# Tuning an antibody against a single-stranded DNA-binding protein

A histidine on one of the target's β-strands offers a binder both a ring to lean on and nitrogens for hydrogen bonding. Around it lie charged side chains, loops and a helix. The target is a single-stranded DNA-binding protein from Alphaproteobacteria, and the binder is an antibody Fv.

Target: MKDSAQAQIYGTMAKDLEIHNDLNGKVYGVATITVNKAVGYDPDTGEEIFEPRWFKIHITDESLLDFYKPLLHKDKKAIFIGELDIIQSCMDDSLAQVIIKVNNPLGIALMPKAPNN

Starting design: VH: DVQLQESGPSLVKPSQTLSLTCSVTGDSIIIDSWSWIRKFPGNRLEYMGYVEPFGGPQYNPSLKSRISITRDTSKNQYYLDLNSVTTEDTATYYCANFSFDYWGQGTLVTVSA VL: DIVLTQSPATLSVTPGNSVSLSCRASQSIKQLLHWYQQKSHESPRLLIKYALERESGIPSRFRGRGRGTRFRLSINSVETEDFGMYFCQQSDDNTYTFGGGTKLEIK

Predicted complex (target, then binder):
């Protein structure tokens, strides 16, 4: 059995899909997904309180990226399933960044947005 | 709501570095990317690049050798450095968010001896 | 590189008449085309995203259409506040190119 790490993220595009280049000039896509985490209740109204969490998705397959460029824009709901990875910051910092790498068509699906948007 | 304001010198001599600051106030800016765009005399717009709060910059390939976009997230400020300017870099410089639905007022920078 | 060609360069119109502005891409950019208005001494204002989607607060007299390489912005019954520059812009690649602009002016 090979070592593996996978993650599934369901949420809302926080901004439009970004087009980036790696150090070799290869094009890849970056999606930023908001996942709203329930953190409590408002004591006055009883309504649930949410806090956003942001996750980065890298789309490295060219065909998949071309297919999703016109589809993955702000406020779209989507599911991403891919390899969970930790990469070093490109800013020469000591910081590490968690990403989900998706390069398989089965790792992306768009979901209908709620009618009251 | 988000508000953006450019600041910096209005006159720069050829061969120097043009340095501008974009100050951002308002809504949470943690997740947005911030861009620099310039408008030349004759009304031509050029996208220059952007920077993410949590990642490195991305540049228009046509400017890659001369441009640097950096940030100070504690101040909500984003910076443009354009090296080795010539009179052809005379333009109005704008900062904007990545989706270009919030723009600063713009600042005219003249490159002249 | 993706080049966006806007035509005409200048369009003179009497208020109340309708106009159509053209943007042509050098290669297919799907629907990844956006329209901006810039009035004199103001910053650009986003009008239309993804070829067809009007931004919040933009009057219904502004209508975008097109896909692939040919796009148009229509303005029905032009009003005096509509005069200024109009730019198209693509987001299909990382150059995020703007068109050369169309100046809409009073006849």
């Amino acid at each position: 059995m090979k070592d593996s790490a996978q993650a599934q993220i369901y949420g809302t595009m926080a901004k439009d899909l970004e087009i980036h280049n790696d150090l070799n000039g290869k094009v890849y896509g970056v999606a930023t997904i908001t996942v709203n985490k329930a953190v409590g209740y408002d004591p006055d109204t009883g309504e649930e309180i949410f806090e956003p969490r942001w996750f980065k998705i890298h789309i490295t397959d060219e065909s998949l990226l071309d297919f999703y460029k016109p589809l993955l824009h702000k406020d779209k709901k989507a599911i991403f399933i891919g390899e969970l990875d930790i990469i070093q910051s490109c800013m020469d910092d000591s910081l590490a960044q968690v990403i989900i790498k998706v390069n398989n068509p089965l790792g992306i699906a768009l979901m209908p947005k709620a009618p009251n948007n | 709501d988000v508000q953006l304001q450019e600041s910096g010198p209005s006159l720069v001599k050829p061969s120097q570095t043009l340095s501008l600051t974009c100050s951002v106030t308002g809504d949470s800016i943690i997740i947005d990317s911030w861009s620099w765009i310039r408008k030349f005399p004759g009304n031509r717009l050029e996208y220059m690049g952007y920077v993410e709060p949590f990642g490195g910059p991305q540049y228009n390939p046509s400017l890659k050798s001369r441009i640097s976009i950096t940030r100070d997230t504690s101040k909500n400020q984003y910076y443009l450095d354009l090296n080795s300017v010539t009179t052809e870099d005379t333009a109005t410089y704008y900062c904007a968010n990545f989706s270009f639905d919030y723009w600063g007022q713009g600042t005219l920078v003249t490159v002249s001896a | 590189d993706i080049v966006l060609t806007q035509s005409p360069a200048t369009l003179s119109v009497t208020p109340g008449n309708s106009v159509s502005l053209s943007c042509r891409a050098s290669q297919s950019i799907k629907q990844l085309l956006h329209w901006y208005q810039q009035k004199s001494h103001e910053s650009p204002r986003l009008l239309i995203k993804y070829a067809l989607e009007r931004e919040s607060g933009i009057p219904s007299r502004f209508r975008g259409r097109g896909r692939g390489t040919r796009f148009r912005l229509s303005i029905n019954s032009v009003e005096t506040e509509d005069f200024g520059m109009y730019f198209c812009q693509q987001s299909d690649d990382n150059t995020y190119t703007f068109g050369g602009g169309t100046k809409l002016e009073i006849k």

All structures and binding effects here are computed, not measured. Numbering runs sequentially along each chain, rather than by an antibody scheme. Each mutant is built on, and compared with, the best design so far.

## Mutant 1

Heavy-chain Phe54→Asp / light-chain Lys30→Tyr alters a ring that grazes target Lys56 and Gln97, and a lysine resting on target Pro70. The pair is expected to reduce affinity and is dropped. No reliable pose emerges, leaving the cause open.

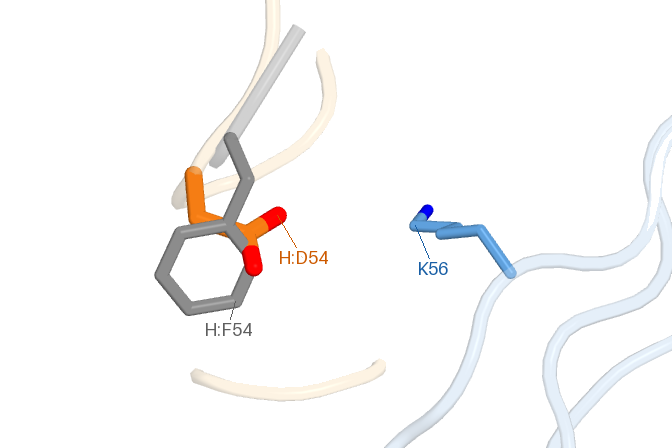
Heavy-chain Phe54→Asp near target Lys56, with old side chains gray, new ones orange and target residues blue. Dashes in these pictures mark polar contacts in a single prediction; the text goes by what most predictions agree on, which may be fewer bonds.

## Mutant 2

In light-chain Gln31→His / Tyr50→Ser, the glutamine lies against target Pro70, while the tyrosine hydrogen-bonds to target Asp16 and touches His73. Affinity is expected to fall, so neither stays. The pose is uncertain, but serine may be too short to reach tyrosine's partners.

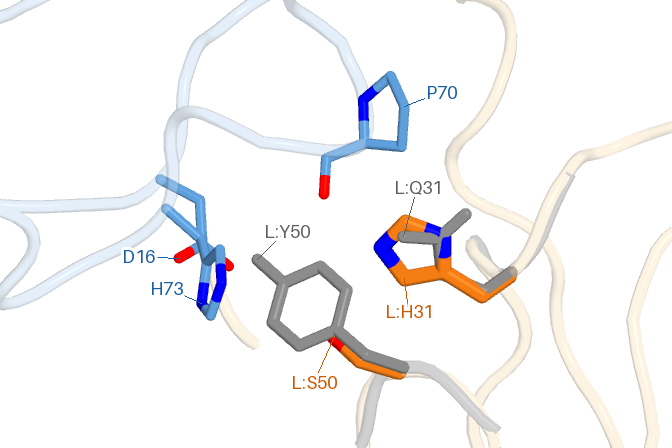
Light-chain Gln31→His / Tyr50→Ser beside target Asp16, Pro70 and His73.

## Mutant 3

Next is heavy-chain Ile31→Phe / Asp32→Glu. The isoleucine contacts target Ala14 and Trp54, and its backbone hydrogen-bonds to Lys15, which the aspartate only brushes. This mutant is expected to enhance affinity and becomes the best design so far.

The antibody shifts. Heavy-chain Phe31 meets target Leu95 and Gln97, and heavy-chain Glu32 forms salt bridges with target Lys15 and Lys56, despite nearby Glu18. Heavy-chain Ser33 loses its hydrogen bonds, while heavy-chain Pro53 gains a backbone bond to target Ser89. New hydrophobic contact and charge pairing could both contribute.

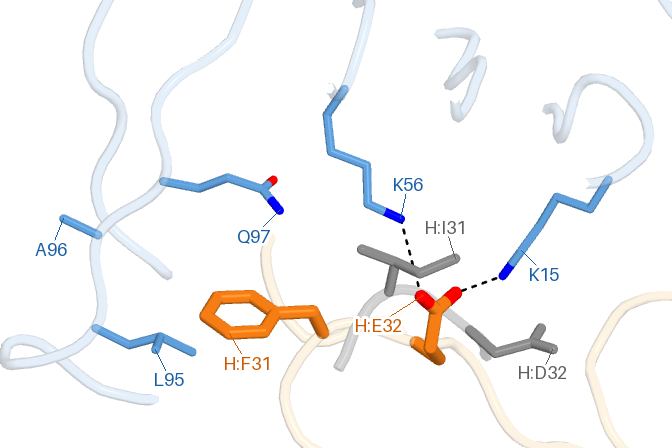
Heavy-chain Ile31→Phe / Asp32→Glu with target Lys15, Lys56, Leu95 and Gln97.

## Mutant 4

Heavy-chain Phe31→Asn / Glu52→Asp replaces the ring on target Leu95 and Gln97, and shortens an acid that touches target His20 and hydrogen-bonds to Tyr28. The pair is expected to reduce affinity sharply and is discarded. The model cannot place it confidently, though polar asparagine is plausibly a poor partner for leucine.

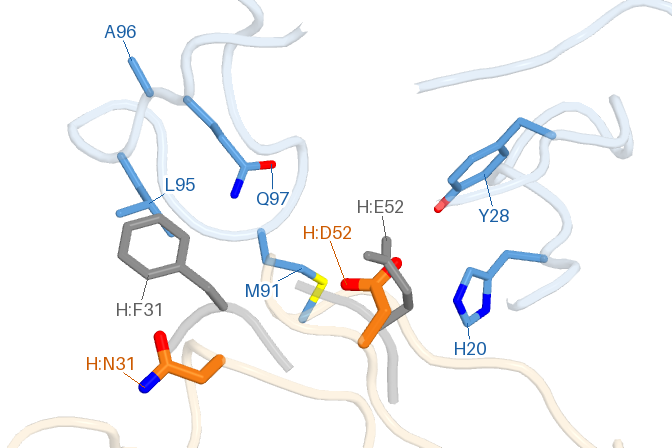
Heavy-chain Phe31→Asn / Glu52→Asp near target His20, Tyr28, Leu95 and Gln97.

## Mutant 5

The changes are heavy-chain Phe54→Leu / light-chain Gln31→Asn. Since the shift, the phenylalanine nestles among target residues 87–89 and 95–97, its backbone hydrogen-bonded to Cys90. The glutamine still touches target Pro70. Reduced affinity is expected, and both are set aside. Without a dependable pose, we can only suspect that the smaller side chains cover less surface.

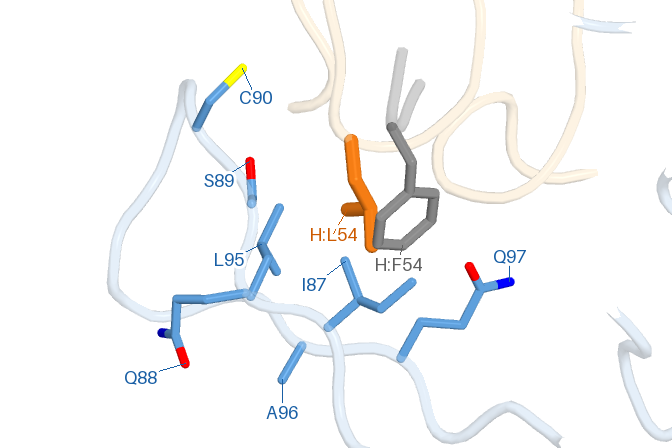
Heavy-chain Phe54→Leu among target Ile87, Ser89, Cys90, Leu95 and Gln97.

## Mutant 6

Heavy-chain Glu52→Asp / Pro53→Val / Phe98→Tyr accompanies light-chain Asn94→Ser. On the target, the glutamate contacts His20 and Tyr28, the proline's backbone bonds to Ser89, the phenylalanine covers Glu18 and His20, and the asparagine skims Asn21. A large reduction in affinity is expected, so none is kept. With four changes and no trustworthy pose, blame cannot be assigned.

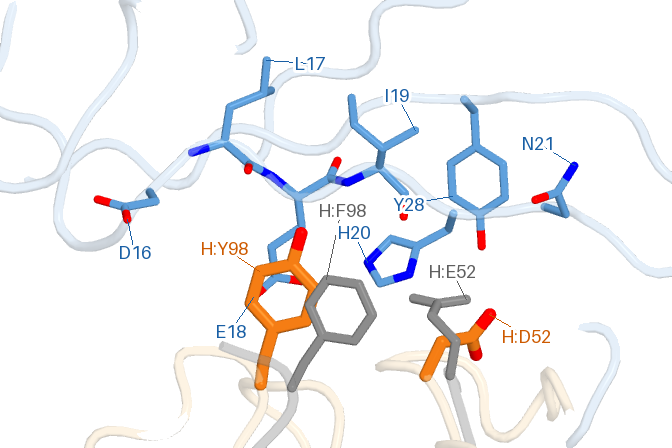
Heavy-chain Phe98→Tyr / Glu52→Asp around target Glu18, His20 and Tyr28.

## Mutant 7

Heavy-chain Phe98→Leu / light-chain Ser91→Thr swaps the ring over target Glu18 and His20, and enlarges a serine at the edge of target Lys69. This is expected to reduce affinity and goes no further. The binding geometry is unresolved, so the contacts offer no explanation.

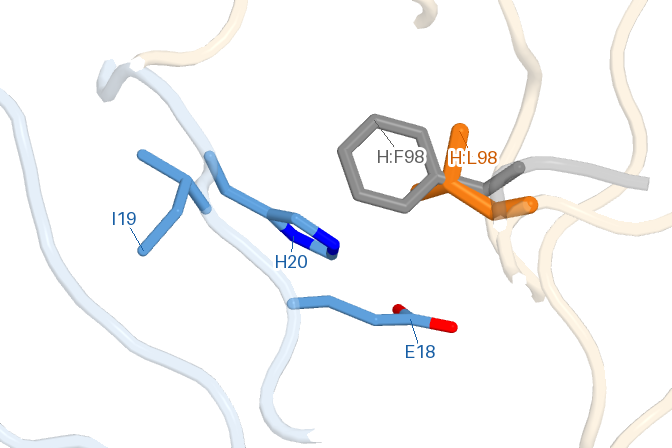
Heavy-chain Phe98→Leu beside target Glu18, Ile19 and His20.

## Mutant 8

Light-chain Gln31→Asn / Tyr50→Gln alters two residues touching target Pro70; the tyrosine also contacts target His73 and hydrogen-bonds to Asp16. Affinity is expected to drop steeply, and the pair is rejected. No convincing pose results, but glutamine offers neither a ring for these surfaces nor a charge for the aspartate.

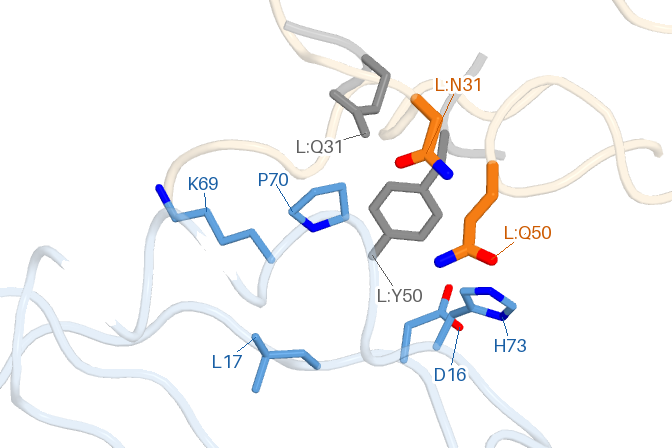
Light-chain Gln31→Asn / Tyr50→Gln near target Asp16, Pro70 and His73.

## Mutant 9

Heavy-chain Gly55→Thr / light-chain Tyr50→Arg changes a glycine whose backbone bonds to target Tyr28, and the same tyrosine beside target Asp16 and His73. The pair is expected to enhance affinity greatly and is carried forward.

The arginine forms a salt bridge with target Asp16 while still lying against His73. The threonine makes only glancing contacts, including target Tyr28 and Cys90. Elsewhere, light-chain Lys30 gains a salt bridge to target Asp66, while hydrogen bonds to target Tyr28 and His73 disappear. Better charge pairing is a likely reason, though neither change is tested alone.

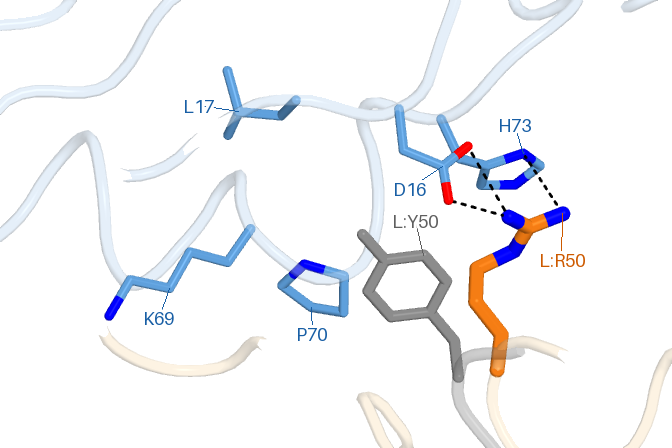
Light-chain Tyr50→Arg with target Asp16, Pro70 and His73.

## Mutant 10

Heavy-chain Glu32→Asp / Thr55→Ser / Phe98→Gly joins light-chain Arg50→Tyr. The glutamate pairs with target Lys15 and Lys56, the threonine makes light contacts, the phenylalanine covers target Glu18 and His20, and the arginine pairs with target Asp16. The set is expected to reduce affinity severely and is abandoned. Its pose is unreliable; losing the arginine's charge and the entire phenylalanine side chain could both matter.

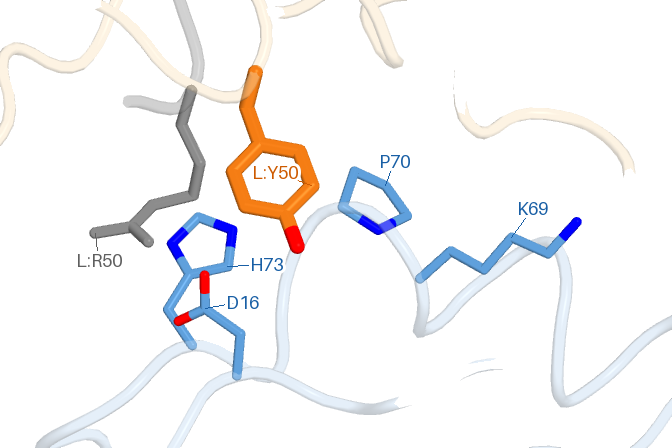
Light-chain Arg50→Tyr near target Asp16, Pro70 and His73.

## Mutant 11

In light-chain Ser91→Glu / Asn94→His, both old residues now touch target Ile19, the serine only faintly. Expected affinity is reduced, so neither is retained. The histidine rests on target Asn21, the glutamate grazes target Leu17 and Ile19, and heavy-chain Tyr50 loses its hydrogen bond to target His20. An unpaired charge beside hydrophobic residues may be costly.

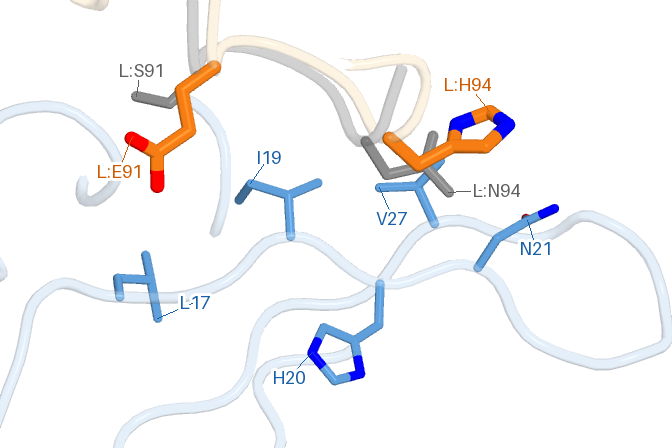
Light-chain Ser91→Glu / Asn94→His beside target Leu17, Ile19 and Asn21.

## Mutant 12

Heavy-chain Phe31→Met / light-chain Leu32→Ile exchanges hydrophobic residues, the first on target Leu95 and the second on target Lys69 and Pro70. The pair is expected to reduce affinity and is not kept. Both replacements keep those partners, but heavy-chain Tyr50 leaves target His20 and light-chain Gln31 leaves target Pro70. Side-chain shape may matter through its effect on neighbors.

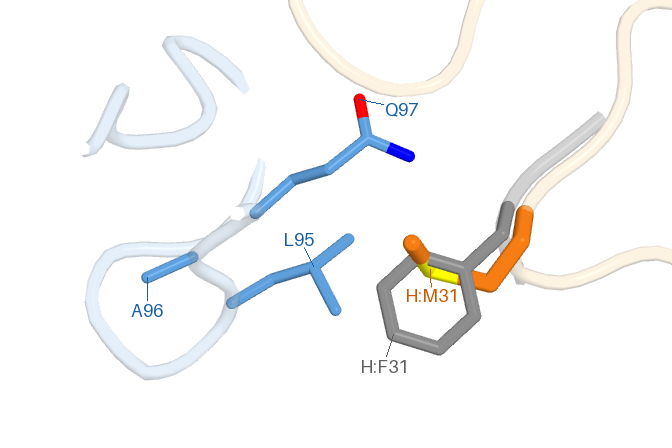
Heavy-chain Phe31→Met against target Leu95, Ala96 and Gln97.

## Mutant 13

Heavy-chain Phe98→Ile / light-chain Tyr96→Phe removes the ring on target Glu18 and His20, and a hydroxyl bonded to target Ile19's backbone. Affinity is expected to stay about level, and the best design so far stands. Isoleucine only brushes the old partners, and the new phenylalanine makes no lasting contact. A hydrogen bond gained between light-chain Asn94 and target Asn21 may compensate.

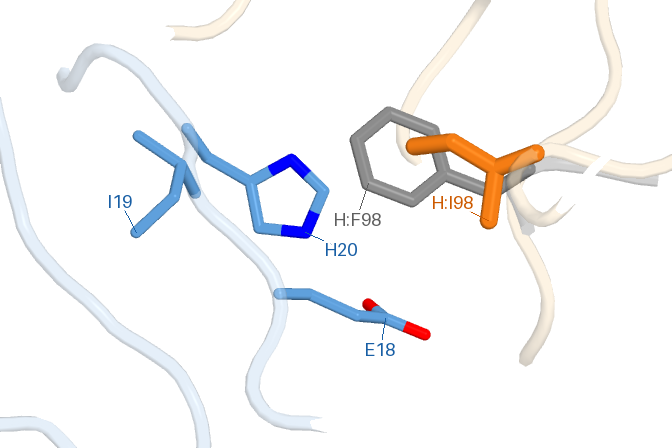
Heavy-chain Phe98→Ile near target Glu18, Ile19 and His20.

## Mutant 14

Heavy-chain Val51→Ile / light-chain Arg50→Tyr enlarges a valine on target Met91 and replaces the arginine paired with target Asp16. This is expected to reduce affinity, and both changes are dropped. Isoleucine keeps the methionine contact, while tyrosine offers the aspartate only a neutral hydrogen bond. That fits a preference for positive charge, although heavy-chain Tyr50 also loses its bond to target His20.

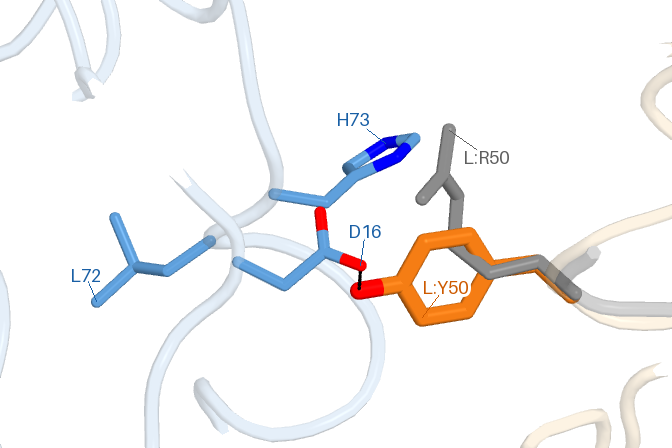
Light-chain Arg50→Tyr with target Asp16, Leu72 and His73.

## Mutant 15

Heavy-chain Glu32→Asp / Glu52→Asp / Gln58→Ser comes with light-chain Thr95→Leu. Glu32 bridges target Lys15 and Lys56, Glu52 skims target His20, Tyr28 and Met91, and Gln58 grazes target Asn21 and Asp22. The threonine has no steady contact. Together they are expected to enhance affinity, and all are kept.

Heavy-chain Asp32 retains the bridge to target Lys15, while heavy-chain Asp52 and Ser58 hydrogen-bond to target His20 and Asn21 respectively. The leucine also lacks steady contact. Light-chain Asn94 gains bonds to target Ile19's backbone and Asn21, as heavy-chain Tyr50 and light-chain Tyr96 lose bonds to target His20 and Ile19. Shorter polar side chains may fit this strand better. Both aspartates appeared earlier in poorly scoring mutants, so their value may depend on context.

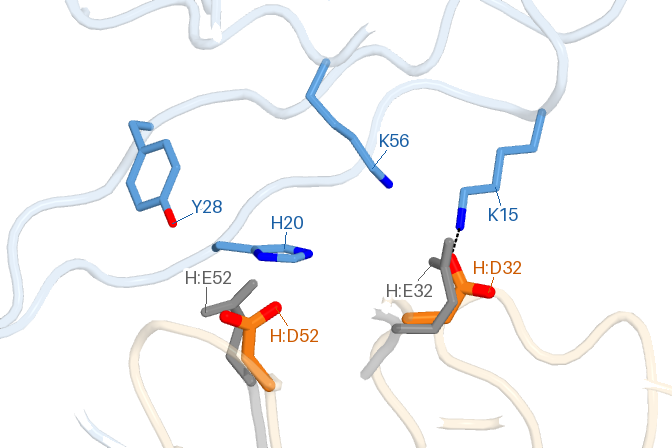
Heavy-chain Glu32→Asp / Glu52→Asp among target Lys15, His20, Tyr28 and Lys56.

## The resulting design

Mutant 15 is the overall best, with a confidently modelled interface and much higher predicted affinity than the start. It carries heavy-chain Ile31→Phe / Glu52→Asp / Gly55→Thr / Gln58→Ser and light-chain Tyr50→Arg / Thr95→Leu.

Final design: VH: DVQLQESGPSLVKPSQTLSLTCSVTGDSIIFDSWSWIRKFPGNRLEYMGYVDPFTGPSYNPSLKSRISITRDTSKNQYYLDLNSVTTEDTATYYCANFSFDYWGQGTLVTVSA VL: DIVLTQSPATLSVTPGNSVSLSCRASQSIKQLLHWYQQKSHESPRLLIKRALERESGIPSRFRGRGRGTRFRLSINSVETEDFGMYFCQQSDDNLYTFGGGTKLEIK

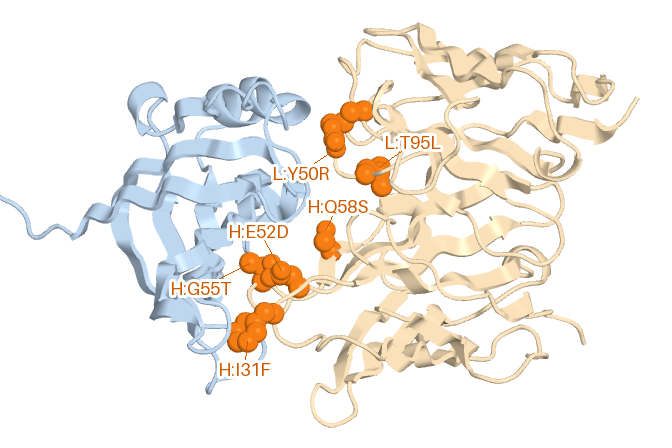
The final complex, with the target pale blue, the binder pale orange and side chains differing from the start as orange spheres.

## What this target wants

The predictions favor matched charges: light-chain Lys49 and Arg50 at target Asp16, light-chain Lys30 at target Asp66, light-chain Asp92 at target Lys69, and an acid at heavy-chain 32 facing target Lys15.

They favor phenylalanines at heavy-chain 31 and 54 around target Leu95, with light-chain Gln31 and Leu32 against target Pro70. Along the target strand from Glu18 to Asn21, they favor compact hydrogen-bonding residues at heavy-chain 52 and 58 and light-chain 94. Heavy-chain Phe98 covers that strand too, although isoleucine is tolerated in one combination.

They argue against neutral residues at light-chain 50, replacing the two rings near target Leu95, and placing an unpaired acid beside target Ile19. Because every mutant combines changes, each preference remains an inference.